Scientist: The target is a bacterial enzyme of the catechol 2,3-dioxygenase-like lactoylglutathione lyase family: MIEGLSHITFITRDLDKMEEVLTTILDAKKIYDSGDRTFSLSKERFFDIGGVWVAIMEGDPLSEKTYNHVAFKMGVDEYDDRLQRIRSLGLEIREGRSRVPGEGQSIYFYDYDNHMFELHSGTLEERLKRYAAG

The starting nanobody is: QVQLQESGGGLVQAGGSLRLSCAASGYIFSIVSMGWYRQAPGKEREFVAAISSYGNAGYADSVKGRFTISRDNAKNTVYLQMNSLKPEDTAVYYCAAATLLGGKYNMYWGQGTQVTVSS

Here is the predicted structure of the unmutated complex.
Amino acid sequence: MIEGLSHITFITRDLDKMEEVLTTILDAKKIYDSGDRTFSLSKERFFDIGGVWVAIMEGDPLSEKTYNHVAFKMGVDEYDDRLQRIRSLGLEIREGRSRVPGEGQSIYFYDYDNHMFELHSGTLEERLKRYAAG
Amino acid sequence: QVQLQESGGGLVQAGGSLRLSCAASGYIFSIVSMGWYRQAPGKEREFVAAISSYGNAGYADSVKGRFTISRDNAKNTVYLQMNSLKPEDTAVYYCAAATLLGGKYNMYWGQGTQVTVSS
């Protein structure tokens, strides 16, 4: 039986810069830092983000931006605070589509390594109810 | 824990330039970003520009190409070079510092400096 998501790994050119993104914007809590030890293919760090294990590894990151992304759930009142945090780091923000009742809000942004992230306040149940209503 | 002192505001004619400065003091080692916000009378405070501790700069669309943010890490000071000023840029400009300490994110604000752009 597949029991759900274990972890997500991102490749970054700079572990310190990526950690700053995760801790400043996503409330990441660092759990492990390899330092100079290499129990894996490269230096790595592990974070807890809302109960999800997120790993970052030093390496050559994405060469271009795409729409592939990971969405993290934020609280319904978090939009302005999270937007301000993303802006504070000078990161590229993509506007979400127009907000309608029942869909929540989204912020899309790129980190320093071309990974797209989404912060989303809605739920799947809310989205499906909205789609069913037409 | 972080104190910010702005300077460089004033009155300028449209098309002119000003350079704002903001010096940070206090618990500066926790600063992850410094930047500028502005507030015109009757409007909400809005983002202008920010620069991360790694030198990555971002701008509001309304100022891209006209404003440049930079920082001098040795002096813990950020600068906002404002060129091609328009009457719409008239506002109180606030320096801001974002800190992350023990996982807690905070914003600190300067007292503000008035920029007035006359037609």

How does it sit?

Colleague: The structures and binding outcomes are all computed, not measured, with rankings taken from a model's score for the interface. Numbering is sequential along each chain, not by an antibody scheme.

The site is mostly helical. In the nanobody's CDR2, Tyr54 lies against target Asp16, Lys17 and Glu20. In CDR3, Leu100 meets target Thr23, and Tyr105 spans target Thr24, Gln84 and Arg85. Nanobody Ser33, Phe47, Ala50 and Ser52 cover the target from Arg87 to Leu89.

Scientist: Mutations are always in the nanobody, and the residues they contact are the target's. What about aspartate in place of Tyr54 and tryptophan in place of Tyr105, altering both of those aromatic contacts?

Colleague: That mutant is expected to be a far weaker binder, with no reliable placement. Aspartate may be repelled by Asp16 and Glu20, but the two effects can't be separated.

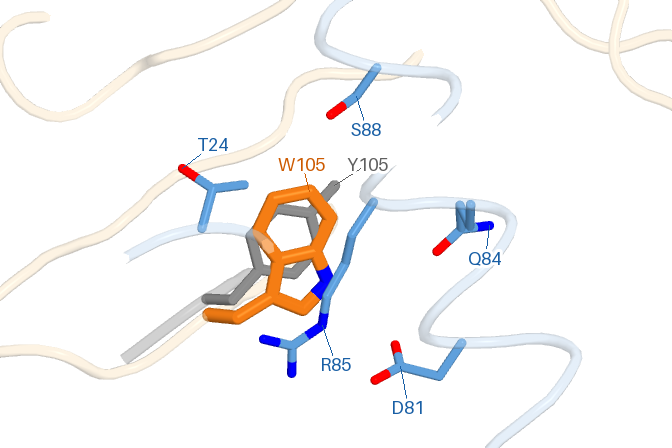
Tryptophan (orange) in place of Tyr105 (gray), with target Thr24, Gln84 and Arg85 in blue. Dashes in these pictures mark polar contacts in a single prediction; only those that persist from model to model count as bonds in the text.

Scientist: Take isoleucine in place of Val32, glutamine in place of Ser33 and proline in place of Tyr105. Val32 grazes Glu20, Thr24 and Leu89, Ser33 hydrogen-bonds to Ser88's backbone, and Tyr105 to Gln84.

Colleague: It is far inferior by the score, and its position is uncertain. Proline removes the aromatic ring and may distort CDR3.

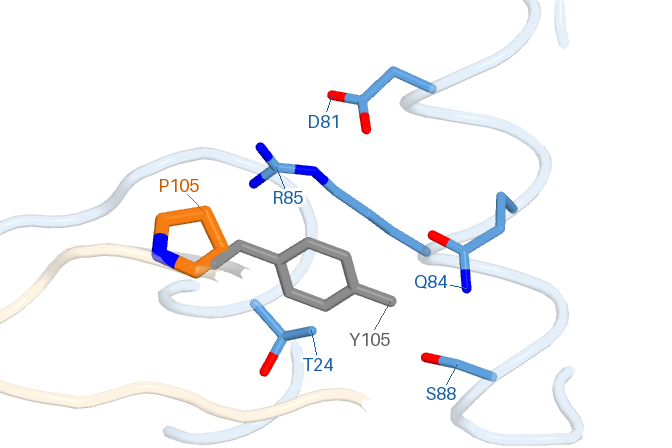
Proline in place of Tyr105, laid onto the earlier pose beside target Thr24 and Gln84.

Scientist: Isoleucine in place of Ser53, which hydrogen-bonds to Glu20, and glutamate in place of Tyr54, which rests against it?

Colleague: The pair is predicted to be strongly deleterious. No dependable pose emerges, perhaps because an acid now faces acids.

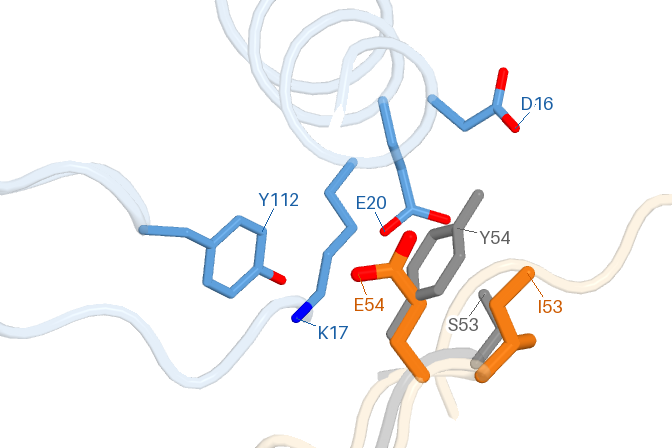
Isoleucine in place of Ser53 and glutamate in place of Tyr54, overlaid near target Asp16 and Glu20.

Scientist: Arginine in place of Ser52, which touches Leu89, and valine in place of Tyr54, over Lys17?

Colleague: A much weaker binder is expected, without a clear pose. Arginine may be too bulky there, and valine covers less surface than a ring.

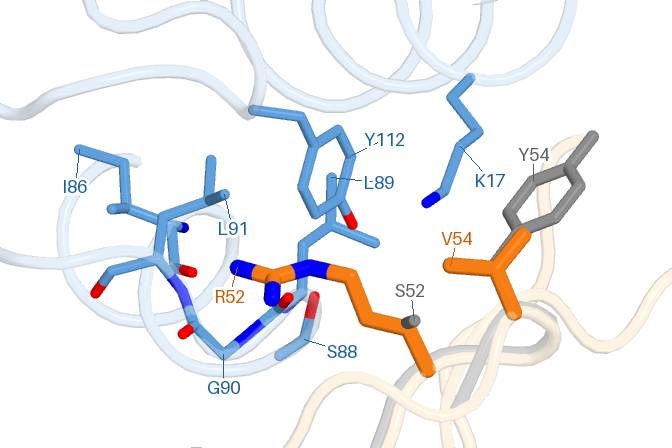
Arginine in place of Ser52 and valine in place of Tyr54, overlaid near target Lys17 and Leu89.

Scientist: Leucine in place of Val32, near Leu89, glycine in place of Ser33, on Ser88, and alanine in place of Tyr105, on Arg85?

Colleague: By the score it is far inferior, and it can't be placed reliably. Alanine probably cannot span the surface that tyrosine covers.

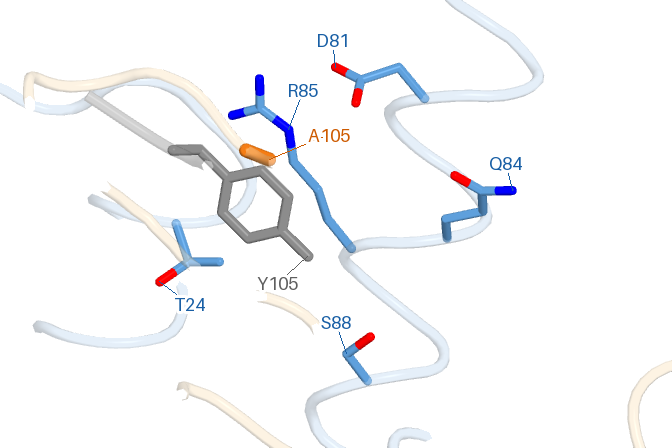
Alanine in place of Tyr105, with target Thr24, Gln84 and Arg85.

Scientist: Tyrosine in place of Val32, which brushes Glu20, and arginine in place of Ser53, which hydrogen-bonds to it?

Colleague: This is expected to be a stronger binder than the start, and becomes the working design. Arg53 lies against Glu20, Tyr32 has no steady contact, and Asn56 loses its hydrogen bonds to the backbone of Leu89 and Gly90. A positive charge near Glu20 may help, although no salt bridge appears.

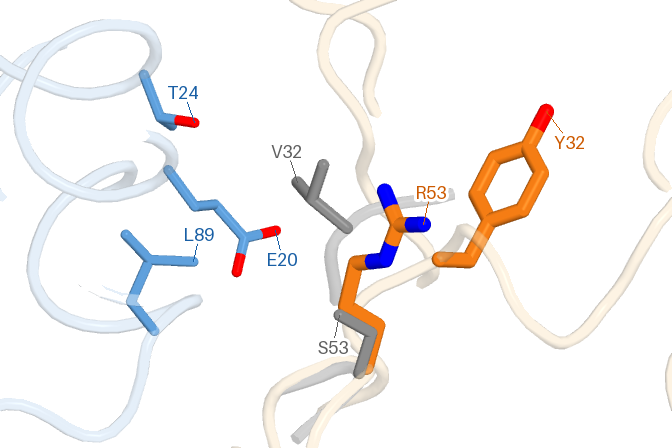
Tyrosine in place of Val32 and arginine in place of Ser53, with target Glu20, Thr24 and Leu89.

Scientist: Now Tyr54 touches Lys17 and Glu20, Asn56 touches Tyr112, and Tyr105 hydrogen-bonds to Ser88. What of proline in place of Tyr54, arginine in place of Asn56 and aspartate in place of Tyr105?

Colleague: Together they are predicted to be highly deleterious, leaving the pose unresolved. Losing both aromatic rings is a plausible cause.

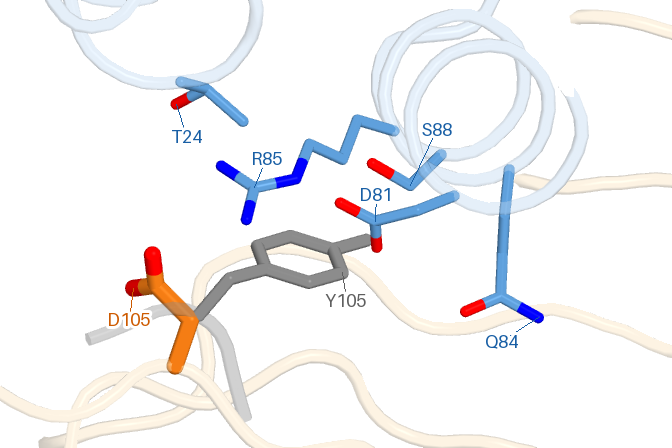
Aspartate in place of Tyr105, overlaid near target Asp81, Arg85 and Ser88.

Scientist: Threonine in place of Ala57 and asparagine in place of Gly58, where both originals only skim Gly90?

Colleague: That is far inferior by the score. Asn58 meets Gly90 and hydrogen-bonds to Leu91's backbone, while Tyr54 loses contact with Glu20. These changes don't readily explain so large a drop.

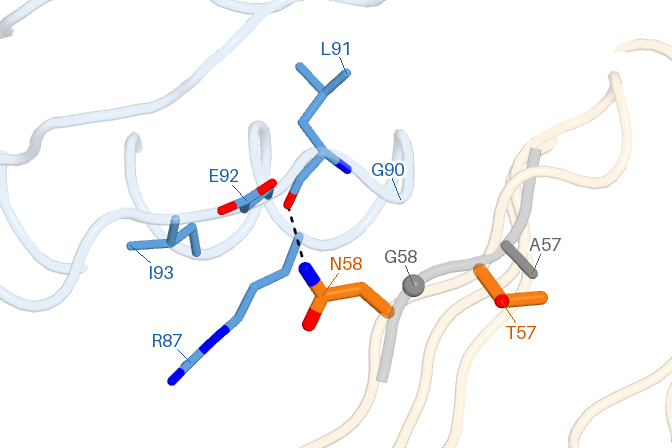
Threonine in place of Ala57 and asparagine in place of Gly58, with target Gly90 and Leu91.

Scientist: Phenylalanine in place of Tyr54, on Lys17 and Glu20, with asparagine in place of Tyr105, on Thr24 and Arg85?

Colleague: The prediction is a far weaker binder, with no trustworthy pose. Phenylalanine keeps a ring, so I suspect the asparagine more.

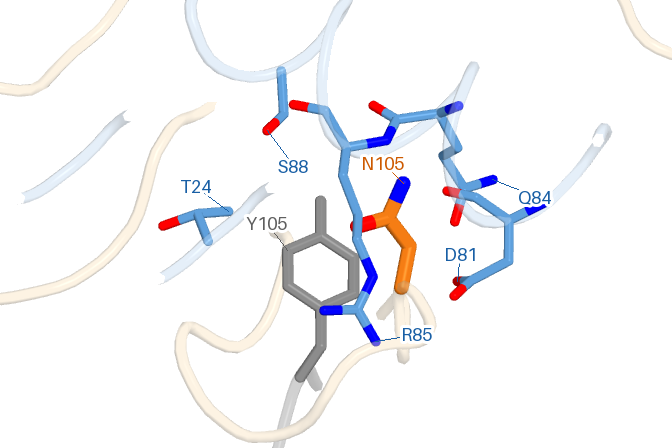
Asparagine in place of Tyr105, overlaid near target Thr24 and Arg85.

Scientist: Aspartate in place of Ser33, on Ser88, and also in place of Leu100, on Thr23?

Colleague: That is predicted to be severely deleterious, and the placement is unclear. Burying charges against neutral partners is probably costly.

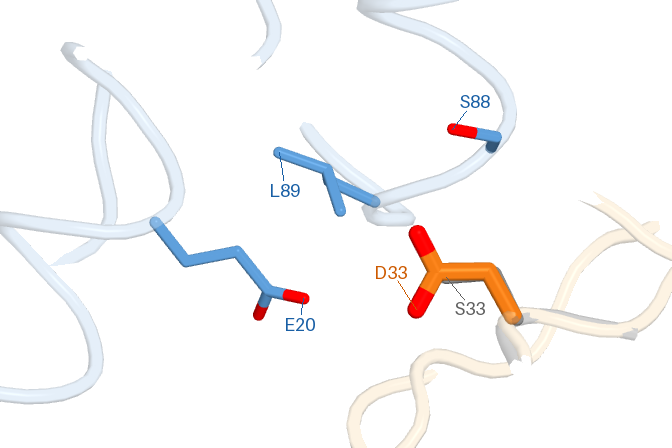
Aspartate in place of Ser33, overlaid near target Ser88 and Leu89.

Scientist: Valine in place of Tyr32, which lacks a steady partner, and phenylalanine in place of Tyr54, on Lys17 and Glu20?

Colleague: This mutant is superior by the score and becomes the working design. Val32 touches Glu20, and Phe54 covers Asp16, Lys17 and Glu20. Arg53 now forms a salt bridge with Glu20, while nanobody Tyr37 and Tyr105 hydrogen-bond to Gln84. The smaller side chains may let the loops settle closer.

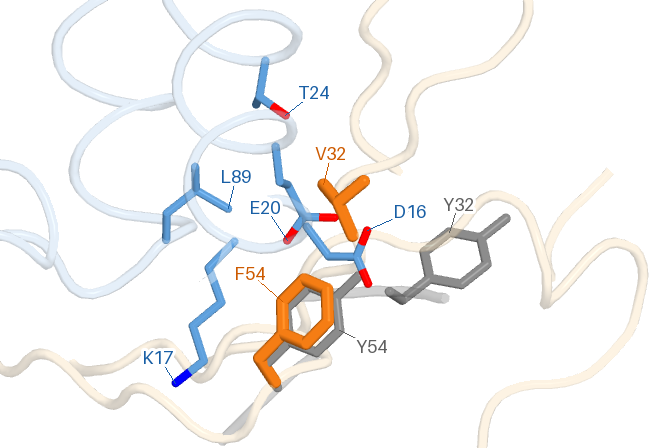
Valine in place of Tyr32 and phenylalanine in place of Tyr54, with target Asp16, Lys17 and Glu20.

Scientist: Tyrosine in place of Val32, on Glu20, arginine in place of Gly58, near Gly90, and isoleucine in place of Leu100, on Thr23?

Colleague: It is expected to be a much weaker binder, and finds no settled position. Tyr32 is tolerated in an earlier design, so the other two mutations seem likelier causes.

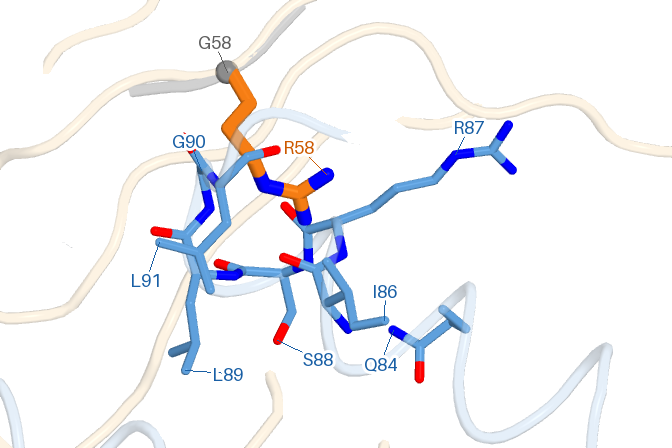
Arginine in place of Gly58, overlaid near target Arg87 and Gly90.

Scientist: Aspartate in place of Ala50, against Ser88, and valine in place of Asn56, against Tyr112?

Colleague: The score rates it far inferior, and the pose is doubtful. The space around alanine may not accept a charge.

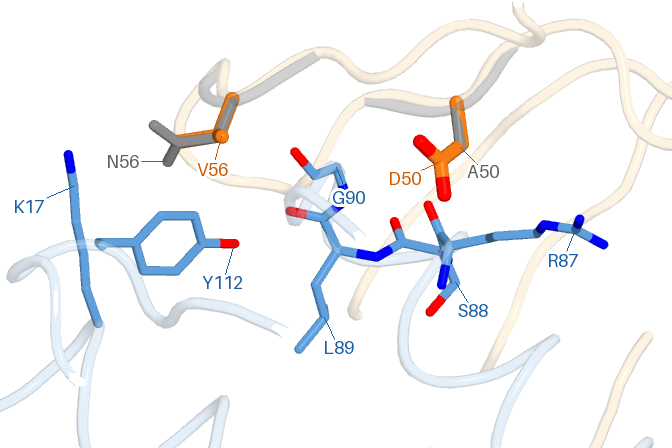
Aspartate in place of Ala50 and valine in place of Asn56, overlaid near target Ser88 and Tyr112.

Scientist: Glutamate in place of Asn56, on Tyr112, histidine in place of Gly58, near Gly90, and asparagine in place of Leu100, on Thr23?

Colleague: The set is predicted to be strongly deleterious. With no reliable contacts to inspect, crowding at 58 and lost hydrophobic packing at 100 are only guesses.

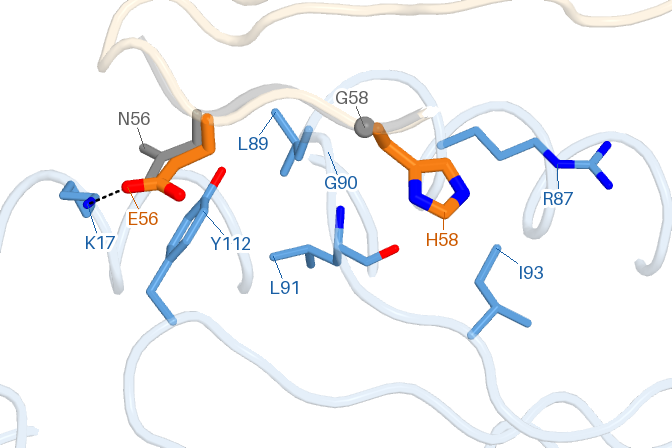
Glutamate in place of Asn56 and histidine in place of Gly58, with target Lys17, Gly90 and Tyr112.

Scientist: Leucine in place of Ser33, bonded to Ser88, and threonine in place of Leu100, against Thr23?

Colleague: A far weaker binder is predicted, with no convincing placement. Leucine may crowd Ser88, and threonine may fall short of Thr23.

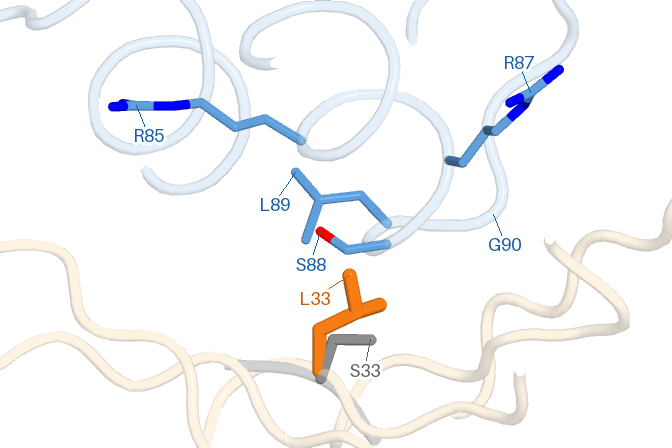
Leucine in place of Ser33, overlaid near target Ser88 and Leu89.

Scientist: Proline in place of Phe29, which has no regular contact, glycine in place of Ser33, on Ser88, and aspartate in place of Asn56, on Tyr112?

Colleague: The combination is predicted to be beneficial and becomes the working design. Asp56 keeps Tyr112 and adds a salt bridge with Lys17, and Val32 reaches Leu89. Gly33 only grazes Ser88, and Pro29 has no steady contact. Target Gln84 loses its hydrogen bond from Tyr37 and its packing with Tyr105. The new charge pair may outweigh the losses, though no mutant isolates it.

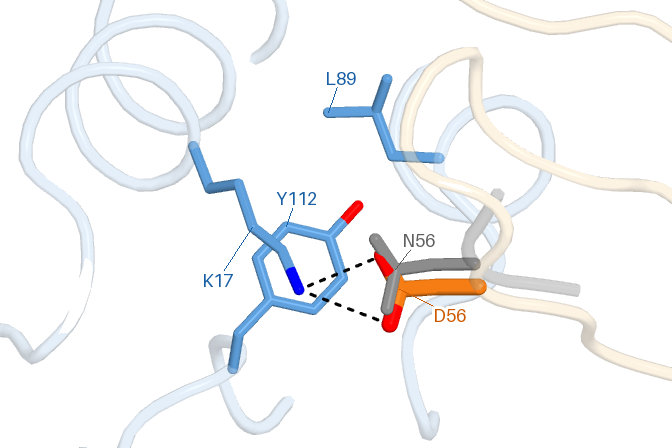
Aspartate in place of Asn56, with target Lys17, Leu89 and Tyr112.

Scientist: Glutamine in place of Ala50, on Ser88, and glutamate in place of Phe54, on Asp16, Lys17 and Glu20?

Colleague: It is far inferior by the score. Gln50 reaches Arg87 as well as Ser88, but Glu54 keeps only Lys17 and sits near Asp14, and Tyr105 loses its hydrogen bond to Gln84. Charge repulsion and the missing ring probably contribute.

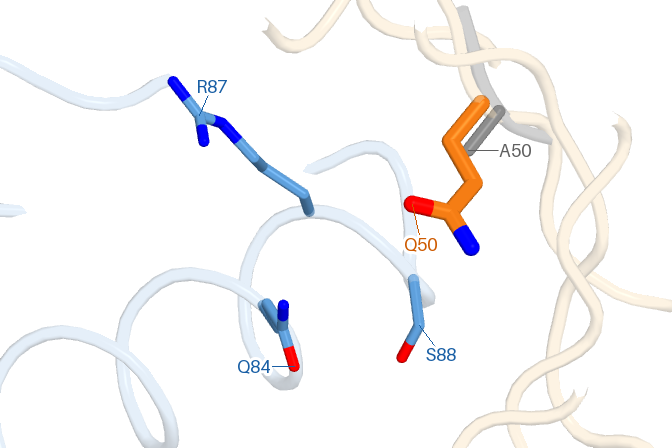
Glutamine in place of Ala50, with target Gln84, Arg87 and Ser88.

Scientist: Which design ranks highest overall?

Colleague: The one carrying Pro29, Gly33, Arg53, Phe54 and Asp56, expected to be a far stronger binder than the start, with a confidently modelled interface: QVQLQESGGGLVQAGGSLRLSCAASGYIPSIVGMGWYRQAPGKEREFVAAISRFGDAGYADSVKGRFTISRDNAKNTVYLQMNSLKPEDTAVYYCAAATLLGGKYNMYWGQGTQVTVSS

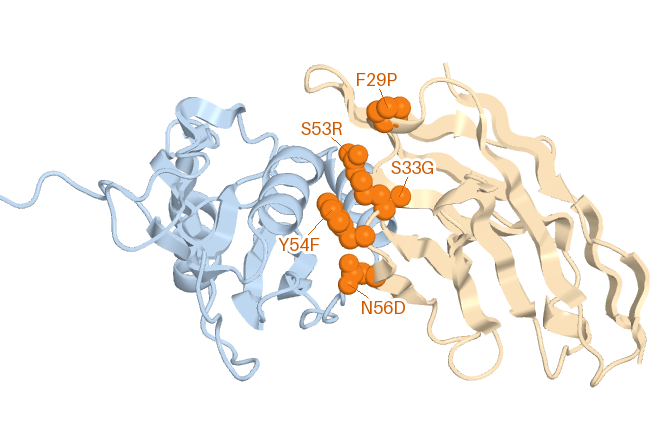
The final complex, with the target pale blue, the nanobody pale orange and side chains that differ from the start as orange spheres.

Scientist: So what does this target want from a binder?

Colleague: The predictions favor an aromatic ring at nanobody position 54, across target Asp16, Lys17 and Glu20, flanked by complementary charges: Arg53 for target Glu20 and Asp56 for target Lys17. They favor keeping nanobody Tyr105, which lies on target Thr24 and Arg85 and hydrogen-bonds to Gln84 and Ser88. Small residues at nanobody positions 33, 50 and 52 suit target Ser88 and Leu89, while the nanobody's Val32, Phe47, Leu100 and Met107 supply nonpolar packing.

They disfavor acids at 54, bulk or charge at 33, 50 and 52, and replacing Gly58, Leu100 or Tyr105. Every mutant combines mutations, so these preferences for single positions remain inferences.